A binder to this site on the YchJ-like middle NTF2-like domain-containing protein from Nautiliales had to cover aromatic and aliphatic side chains on a helix and neighbouring strands while accommodating the charged groups among them. All structures and outcomes described here were computed predictions, and none was measured experimentally.

Target sequence: MKSFANKPCPCGSKKKYKKCCMRLHKGKCAESAIELMKSRYSAYATKNYIYIVKTEYPSKQTNSEEIKKFCEYSFNKLEIIDFVQNDQEAFVEFKAYINDFILHERSRFVKEDGIWYYVDGVIFD

Starting antibody Fv, heavy and light variable domains: VH: EVQLVQSGAEVKEPGSSVKVSCKASGGTFILHDFSWVRQAPGQGLEWMGVIRPIFGTANYAQKFQGRVTITADESTTTVYMELSSLRSDDTALYYCARDKPPRGYPSFNGRWLAPWGQGTLVTVSS VL: AIRMTQSPSSLSASVGDRVTITCRASQSIGTNLNWYQQKPGKAPKVLIYGASSLESGVPSRFSGSGSGTDFTLTISRLQPEDFATYYCQQYYSDIWSFGGGTKVEIK

Predicted structure:
Amino acid sequence: MKSFANKPCPCGSKKKYKKCCMRLHKGKCAESAIELMKSRYSAYATKNYIYIVKTEYPSKQTNSEEIKKFCEYSFNKLEIIDFVQNDQEAFVEFKAYINDFILHERSRFVKEDGIWYYVDGVIFD
Amino acid sequence: EVQLVQSGAEVKEPGSSVKVSCKASGGTFILHDFSWVRQAPGQGLEWMGVIRPIFGTANYAQKFQGRVTITADESTTTVYMELSSLRSDDTALYYCARDKPPRGYPSFNGRWLAPWGQGTLVTVSS
Amino acid sequence: AIRMTQSPSSLSASVGDRVTITCRASQSIGTNLNWYQQKPGKAPKVLIYGASSLESGVPSRFSGSGSGTDFTLTISRLQPEDFATYYCQQYYSDIWSFGGGTKVEIK
């Protein structure tokens, strides 16, 4: 069985995974959109597609097979560019270094019934 | 700047297949979806399908299901559309086009096609 | 599949006229609708996205409105360069579709 628990958390916090995003993957609710975004990045990096599906906004058509395929990529680095949050909506702009390309996205999050969800994002060229 | 350059015009016999290529330059190929749209002479635009290279998945309009195959080759940044069992009403100008995400911080989930390739005329002789 | 019914199929108008083109979806698509302009021998160009948002560089005489099933493209004062064919296109589902087009011709 492969374990990520004692390795550095993929989100770049410099904490061990077990002391960082693993807590959210095990059931802790994200306290902010940026924490959710970081935990979703770590979920991709650790191939936890169930967490990705769980944290998507419920009204979206979610394609779990596409999410599983994206989990097969190598997630090398995460860089947070900007974020803005109010009580019900947030935006997190980041660069994710994946294989040999960069995903530069500004992602939108909403809080519903006390829970943050990923909704969608704008990808920059 | 992103450019889409398609393969040249083709003349085909009924019952054969055609495979049109679309070479993308500029931008980051893997991050964008590519659609194929055709236009018969004097007719409107008809969306055929899309490929999503980052996921390795394709979706097709029901009319073309079973006859069209859309593929992508990341190493050459090229998208292909193959249409089989050709018939005379498949005569059309075939476009590839890139799905362009919304610019800046606009309304979300906005998607449209830009840029477009120059088009490839496929003529199916009777 | 979501069918897009566009009307009229063609119209004749003079420079300066107000032109209105409609598009109806077979089911609600929210505001997931684009308008394209196509001139002869050219690929289509997006004018309006999200039903009402004007693409950069598109003149303000173009406007879009509507939601759900009924949508309208309006050209407030038709210019010589606006004689073209216009298409609506839905992106609500993963299977996209275009309206049949509206050809705007000089009177």

Residues were numbered sequentially along each chain, rather than by an antibody convention. Each candidate was made from, and compared with, the parent sequence, meaning the best design up to that point.

Candidate 1 changed heavy-chain phenylalanine 55 to serine and threonine 57 to tyrosine. The phenylalanine had rested against target Glu66 and Phe70, and the threonine had hydrogen-bonded to that glutamate. The candidate was inferior by the score. Serine only grazed target Glu66, tyrosine found no steady partner, and the antibody shifted, gaining CDR-H1 packing but losing hydrogen bonds to target Tyr73 and Asp125. The new packing apparently could not repay these losses.

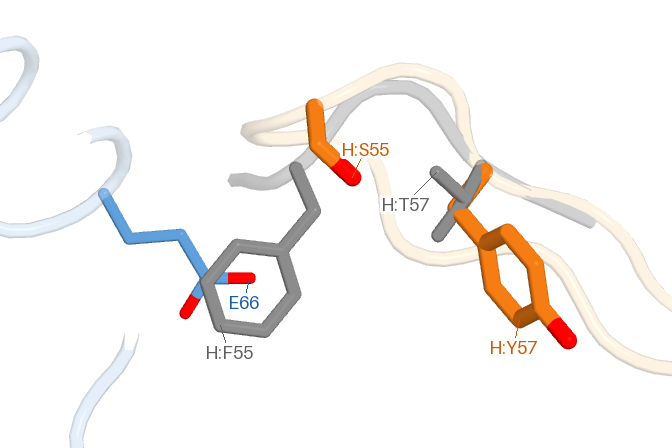
Heavy-chain phenylalanine 55 to serine and threonine 57 to tyrosine near target Glu66, with old side chains gray, new ones orange and target residues blue. Here and below, any dashes link polar atoms that lie close in one sampled model; the text follows the consensus of the predictions, so the two can differ.

Candidate 2 combined heavy-chain phenylalanine 55 to leucine with proline 101 to phenylalanine, replacing the ring against target Glu66 and Phe70 and the proline against target Ile123. It scored as far inferior. The antibody could not be placed reliably, leaving the cause unresolved.

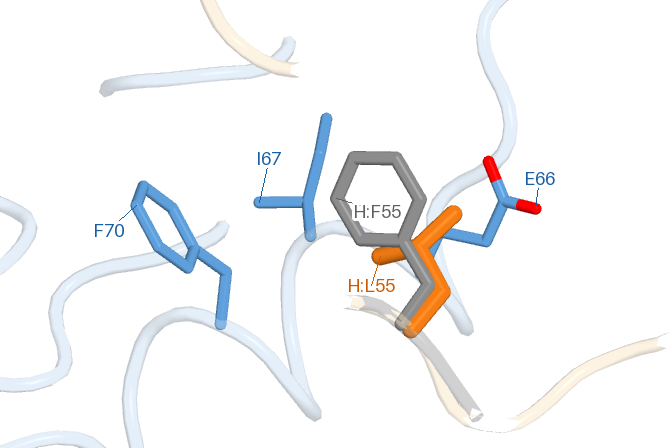
Heavy-chain phenylalanine 55 to leucine, with target Glu66, Ile67 and Phe70.

In candidate 3, heavy-chain arginine 52 to tyrosine accompanied phenylalanine 55 to isoleucine. The arginine had formed a salt bridge with target Glu66, which the phenylalanine also touched. By the score, the result was greatly inferior. No dependable complex emerged, plausibly because both a complementary charge and an aromatic surface were gone.

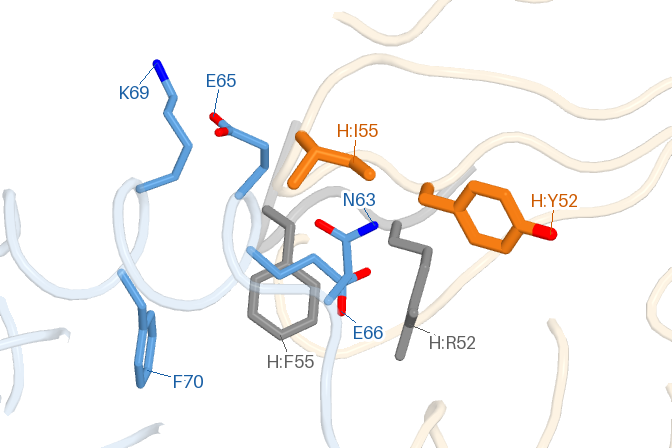
Heavy-chain arginine 52 to tyrosine and phenylalanine 55 to isoleucine, with target Glu66, Lys69 and Phe70.

Candidate 4 changed heavy-chain isoleucine 30 to asparagine and isoleucine 54 to leucine. The former had touched target Phe101; the latter had touched target Phe70 and made a backbone hydrogen bond to Tyr73. The score was inferior. These contacts survived in a shifted pose and so did not explain the result, although isoleucine may have fitted the aromatic patch better.

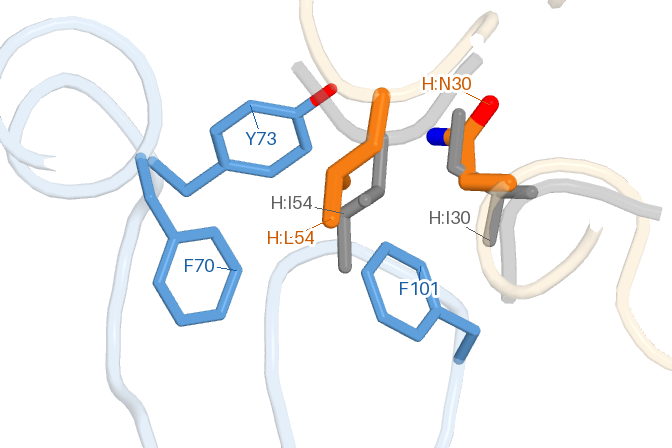
Heavy-chain isoleucine 30 to asparagine and isoleucine 54 to leucine, with target Phe70, Tyr73 and Phe101.

Candidate 5 carried heavy-chain glycine 104 to serine and proline 106 to valine, at CDR-H3 positions that had only brushed target Val122. It scored about level with the parent sequence. The pose shifted, serine made a backbone-to-backbone hydrogen bond with target Gly121, and valine skimmed target Arg108 and Asp120, without evident net benefit.

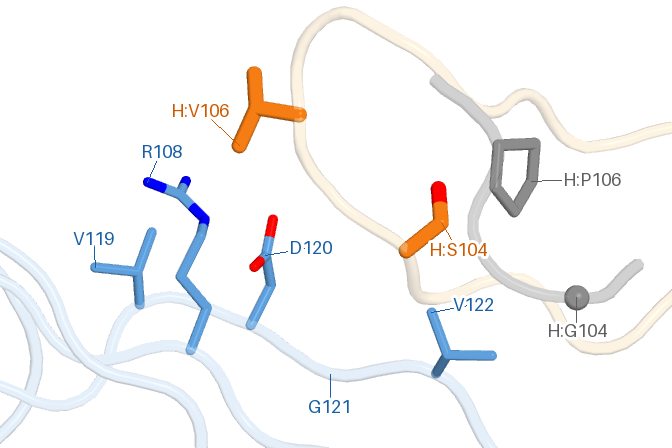
Heavy-chain glycine 104 to serine and proline 106 to valine, with target Arg108, Asp120, Gly121 and Val122.

Heavy-chain isoleucine 30 to aspartate and phenylalanine 108 to leucine made up candidate 6. Only the isoleucine had held a steady contact, with target Phe101. This pair was far inferior by the score and gave no trustworthy pose. Placing a carboxylate against a nonpolar ring was a plausible cost, though neither substitution was tested alone.

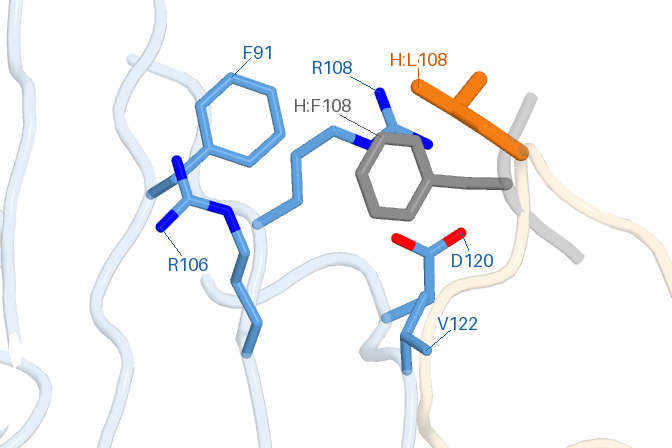
Heavy-chain phenylalanine 108 to leucine, with target Phe91, Arg106 and Val122.

Candidate 7 changed heavy-chain arginine 52 to asparagine and tyrosine 105 to phenylalanine, whose partners had been target Glu66 and Arg106, respectively. Its score was markedly inferior, and its placement was uncertain. Losing the salt bridge seemed a likelier cause than losing a hydroxyl group.

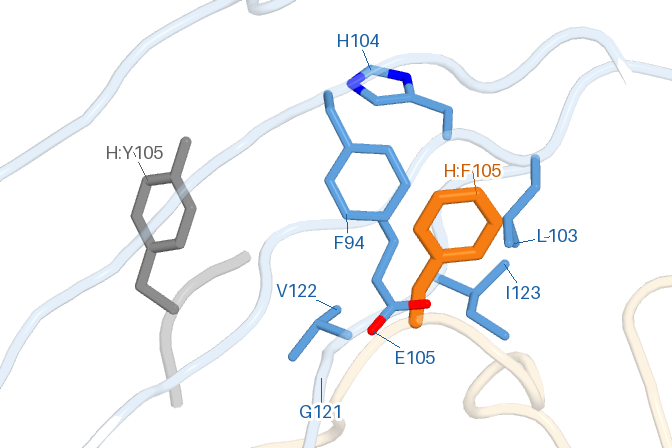
Heavy-chain tyrosine 105 to phenylalanine, with target Leu103, Val122 and Ile123.

Candidate 8 paired heavy-chain leucine 31 to tyrosine with tyrosine 105 to histidine. The leucine had lain against target Phe101 and Leu103, and the original tyrosine against target Arg106. A far inferior score followed. No reliable arrangement was found, so crowding by the larger ring at heavy-chain position 31 remained a conjecture.

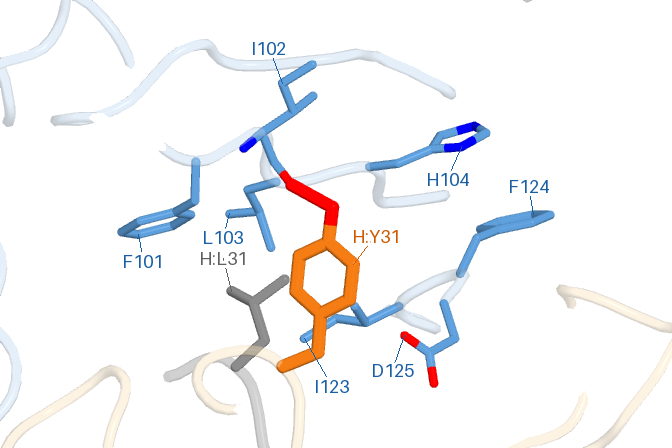
Heavy-chain leucine 31 to tyrosine, with target Phe101, Leu103 and Ile123.

Candidate 9 introduced heavy-chain tyrosine 105 to valine and asparagine 109 to histidine. The tyrosine had leaned on target Arg106, while the asparagine had scarcely reached target Asp120. The score was essentially unchanged. Both new residues merely grazed target Val122 in a shifted pose, suggesting that the tyrosine's packing was dispensable.

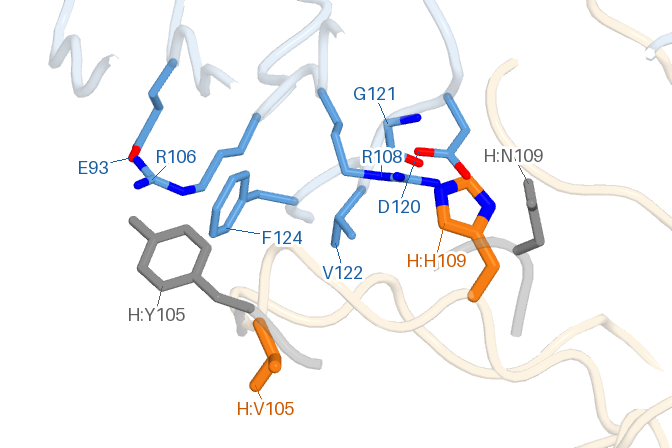
Heavy-chain tyrosine 105 to valine and asparagine 109 to histidine, with target Arg106, Asp120 and Val122.

In candidate 10, heavy-chain arginine 52 to lysine and tyrosine 105 to asparagine replaced the residues bridging to target Glu66 and touching target Arg106. It was superior by the score and became the parent sequence. Lysine kept the salt bridge as the antibody shifted, whereas asparagine had no steady contact. A smaller cation or the removal of a bulky ring may have eased the fit.

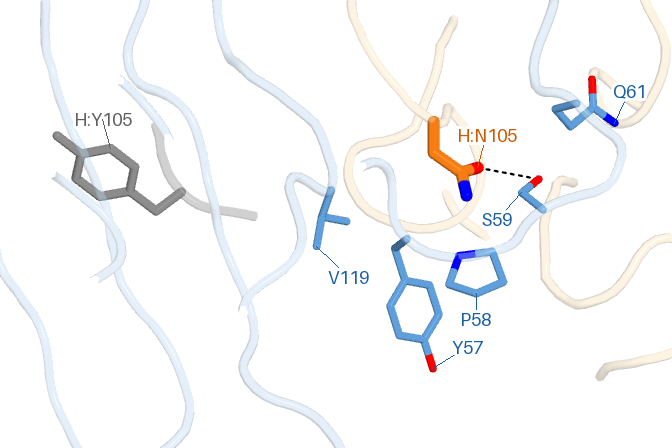
Heavy-chain tyrosine 105 to asparagine, with target Tyr57, Pro58, Ser59 and Val119.

Candidate 11 changed heavy-chain isoleucine 54 to phenylalanine and proline 106 to serine. The isoleucine had nestled against target Phe70 and Tyr73, with a backbone hydrogen bond to the latter; the proline had lacked a steady partner. The candidate proved far inferior by the score. Phenylalanine touched both rings but lost the hydrogen bond, and serine remained unengaged. The added bulk may have displaced the backbone.

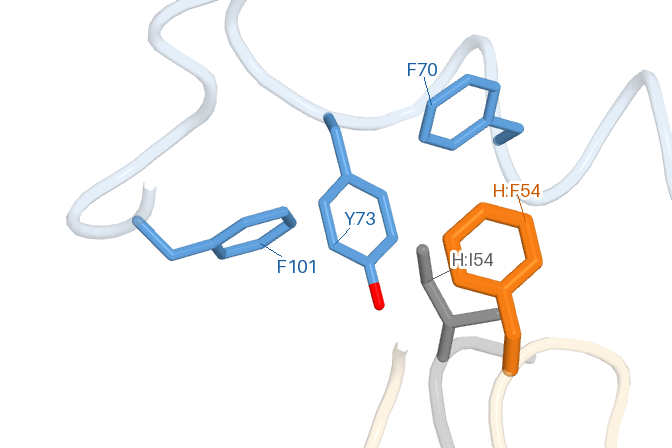
Heavy-chain isoleucine 54 to phenylalanine, with target Phe70, Tyr73 and Phe101.

Candidate 12 carried light-chain glutamine 27 to tryptophan and serine 93 to tyrosine, at positions without steady target contact. Its score was comparable to that of the parent sequence. Neither new ring engaged the target, probably because both lay outside the interface.

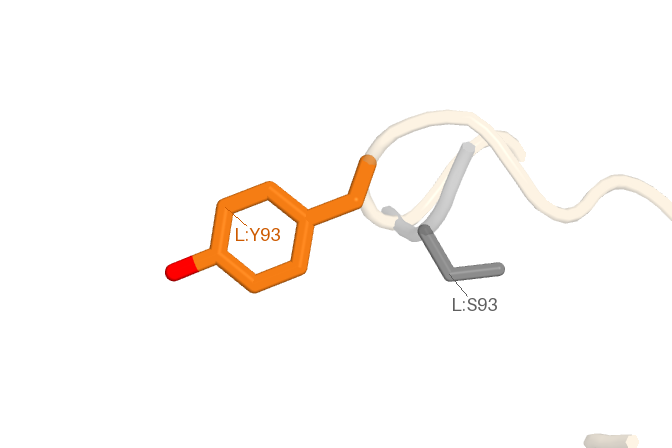
Light-chain serine 93 to tyrosine, with no target residue close enough to draw.

Candidate 13 combined heavy-chain leucine 31 to valine with phenylalanine 55 to tyrosine. The leucine had contacted target Phe101 and Leu103, and the phenylalanine target Glu66 and Phe70. The score was superior, and both substitutions were carried forward. Those contacts persisted, and in a shifted pose heavy-chain Val31 and His32 also reached target Ile123, while heavy-chain Glu74 no longer lay near the like-charged target Asp100. The shorter valine may have allowed closer seating while tyrosine preserved the aromatic contact.

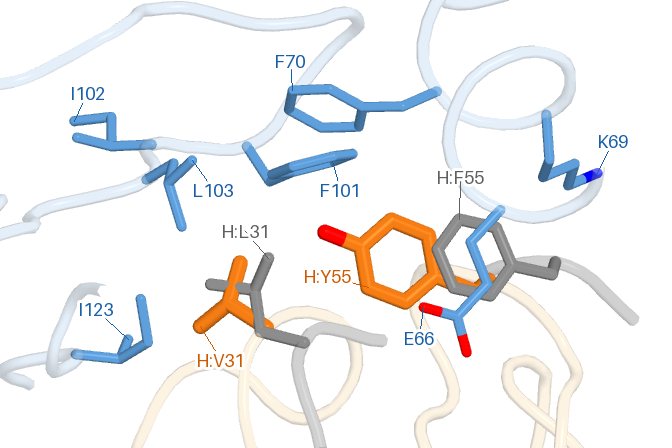
Heavy-chain leucine 31 to valine and phenylalanine 55 to tyrosine, with target Glu66, Phe70, Phe101, Leu103 and Ile123.

Candidate 14 changed heavy-chain serine 107 to glycine and phenylalanine 108 to histidine. In the new parent sequence, the serine had touched target Phe91 and the phenylalanine had made a backbone hydrogen bond to target Arg106. This candidate scored as inferior. Both replacements made only glancing contacts, and nearby packing against target Val84 and Val122 disappeared, consistent with a loosened CDR-H3.

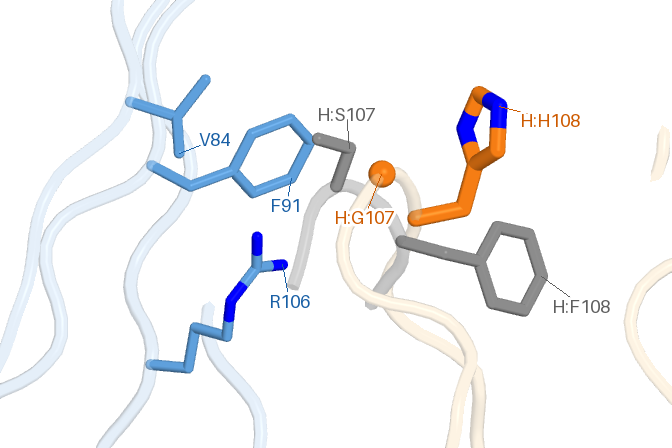
Heavy-chain serine 107 to glycine and phenylalanine 108 to histidine, with target Val84, Phe91 and Arg106.

Heavy-chain arginine 103 to leucine and asparagine 109 to valine defined candidate 15. The arginine had had no steady partner, while the asparagine had touched target Phe91 and Val122 and hydrogen-bonded to the backbone and side chain of target Arg106. By the score, the pair was inferior. Leucine stayed unengaged; valine touched more of the target, but the loop's hydrogen bonds to target Arg106 were lost. Nonpolar contact apparently could not replace them.

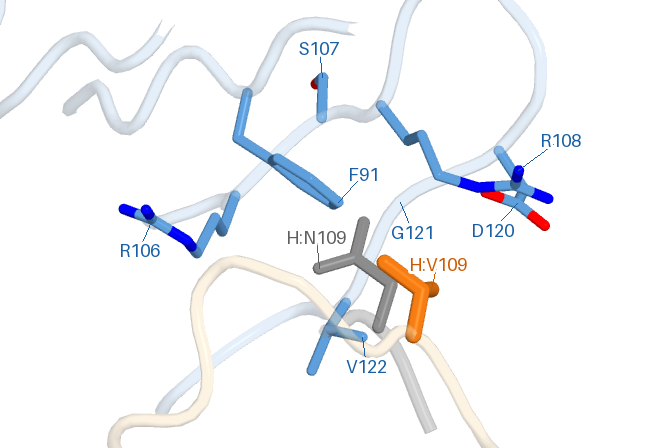
Heavy-chain asparagine 109 to valine, with target Phe91, Arg106, Asp120 and Val122.

Candidate 16 changed heavy-chain lysine 52 to histidine and asparagine 109 to tryptophan, the polar partners of target Glu66 and Arg106, respectively. It was greatly inferior by the score. Histidine hardly reached the glutamate, and tryptophan spread across target Phe91, Arg106 and their neighbours without the former hydrogen bonds. Either polar loss could have contributed.

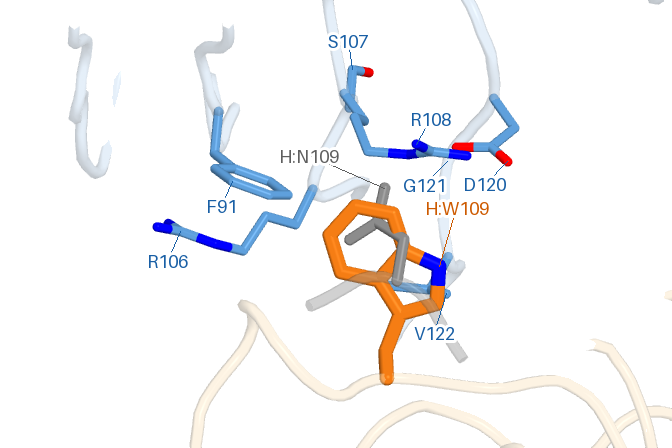
Heavy-chain asparagine 109 to tryptophan, with target Phe91, Arg106, Arg108 and Val122.

Candidate 17 joined heavy-chain threonine 57 to arginine with asparagine 105 to threonine. The original threonine had hydrogen-bonded to target Glu66, and the asparagine had made a backbone hydrogen bond to target Arg106. An inferior score resulted. Arginine gained a salt bridge to the glutamate, but the pose shifted, the new threonine made no steady contact, and CDR-H3 lost packing against target Val84, Phe91 and Phe124. These losses probably outweighed the added charge pair.

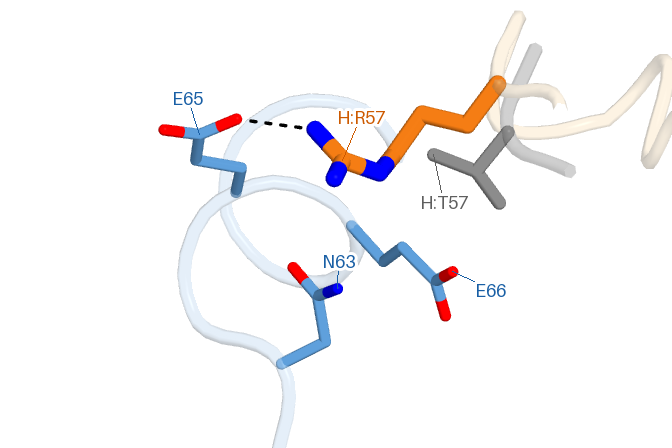
Heavy-chain threonine 57 to arginine, with target Asn63, Glu65 and Glu66.

The best design overall was candidate 13, which was far superior to the start by the score and had a confidently predicted interface. It carried heavy-chain leucine 31 to valine, arginine 52 to lysine, phenylalanine 55 to tyrosine and tyrosine 105 to asparagine.

Final sequence: VH: EVQLVQSGAEVKEPGSSVKVSCKASGGTFIVHDFSWVRQAPGQGLEWMGVIKPIYGTANYAQKFQGRVTITADESTTTVYMELSSLRSDDTALYYCARDKPPRGNPSFNGRWLAPWGQGTLVTVSS VL: AIRMTQSPSSLSASVGDRVTITCRASQSIGTNLNWYQQKPGKAPKVLIYGASSLESGVPSRFSGSGSGTDFTLTISRLQPEDFATYYCQQYYSDIWSFGGGTKVEIK

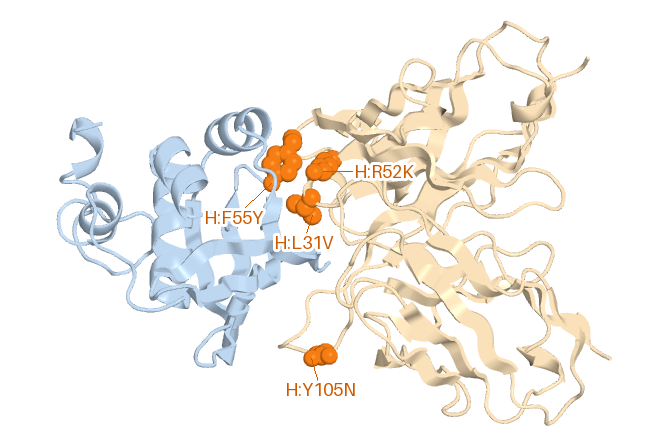
The final complex, with the target pale blue, the antibody pale orange and side chains differing from the start as orange spheres.

The predictions favored an interface carried by the heavy chain, although the paired substitutions left each positional preference an inference. Compact branched side chains, heavy-chain Ile30, Val31 and Ile54, suited the nonpolar patch of target Phe70, Tyr73, Phe101, Leu103 and Ile123. Around target Glu66, the preferred heavy-chain arrangement was a cation at 52, an aromatic ring at 55 and a small hydrogen-bonding residue at 57. Heavy-chain His32 and Arg98, which were never varied, supplied polar partners for target Asp125. In CDR-H3, heavy-chain Pro101 lay along target Val122 to Phe124, while heavy-chain residues 105 to 109 covered target Val84 and Phe91 and hydrogen-bonded to Arg106, with a small amide favored at heavy-chain 109. The heavy-chain changes that the predictions argued against were polar residues at 30, large rings at 31 or 54, loss of the charge at 52 or the ring at 55, and extra contacts gained at the expense of the hydrogen bonds to target Arg106.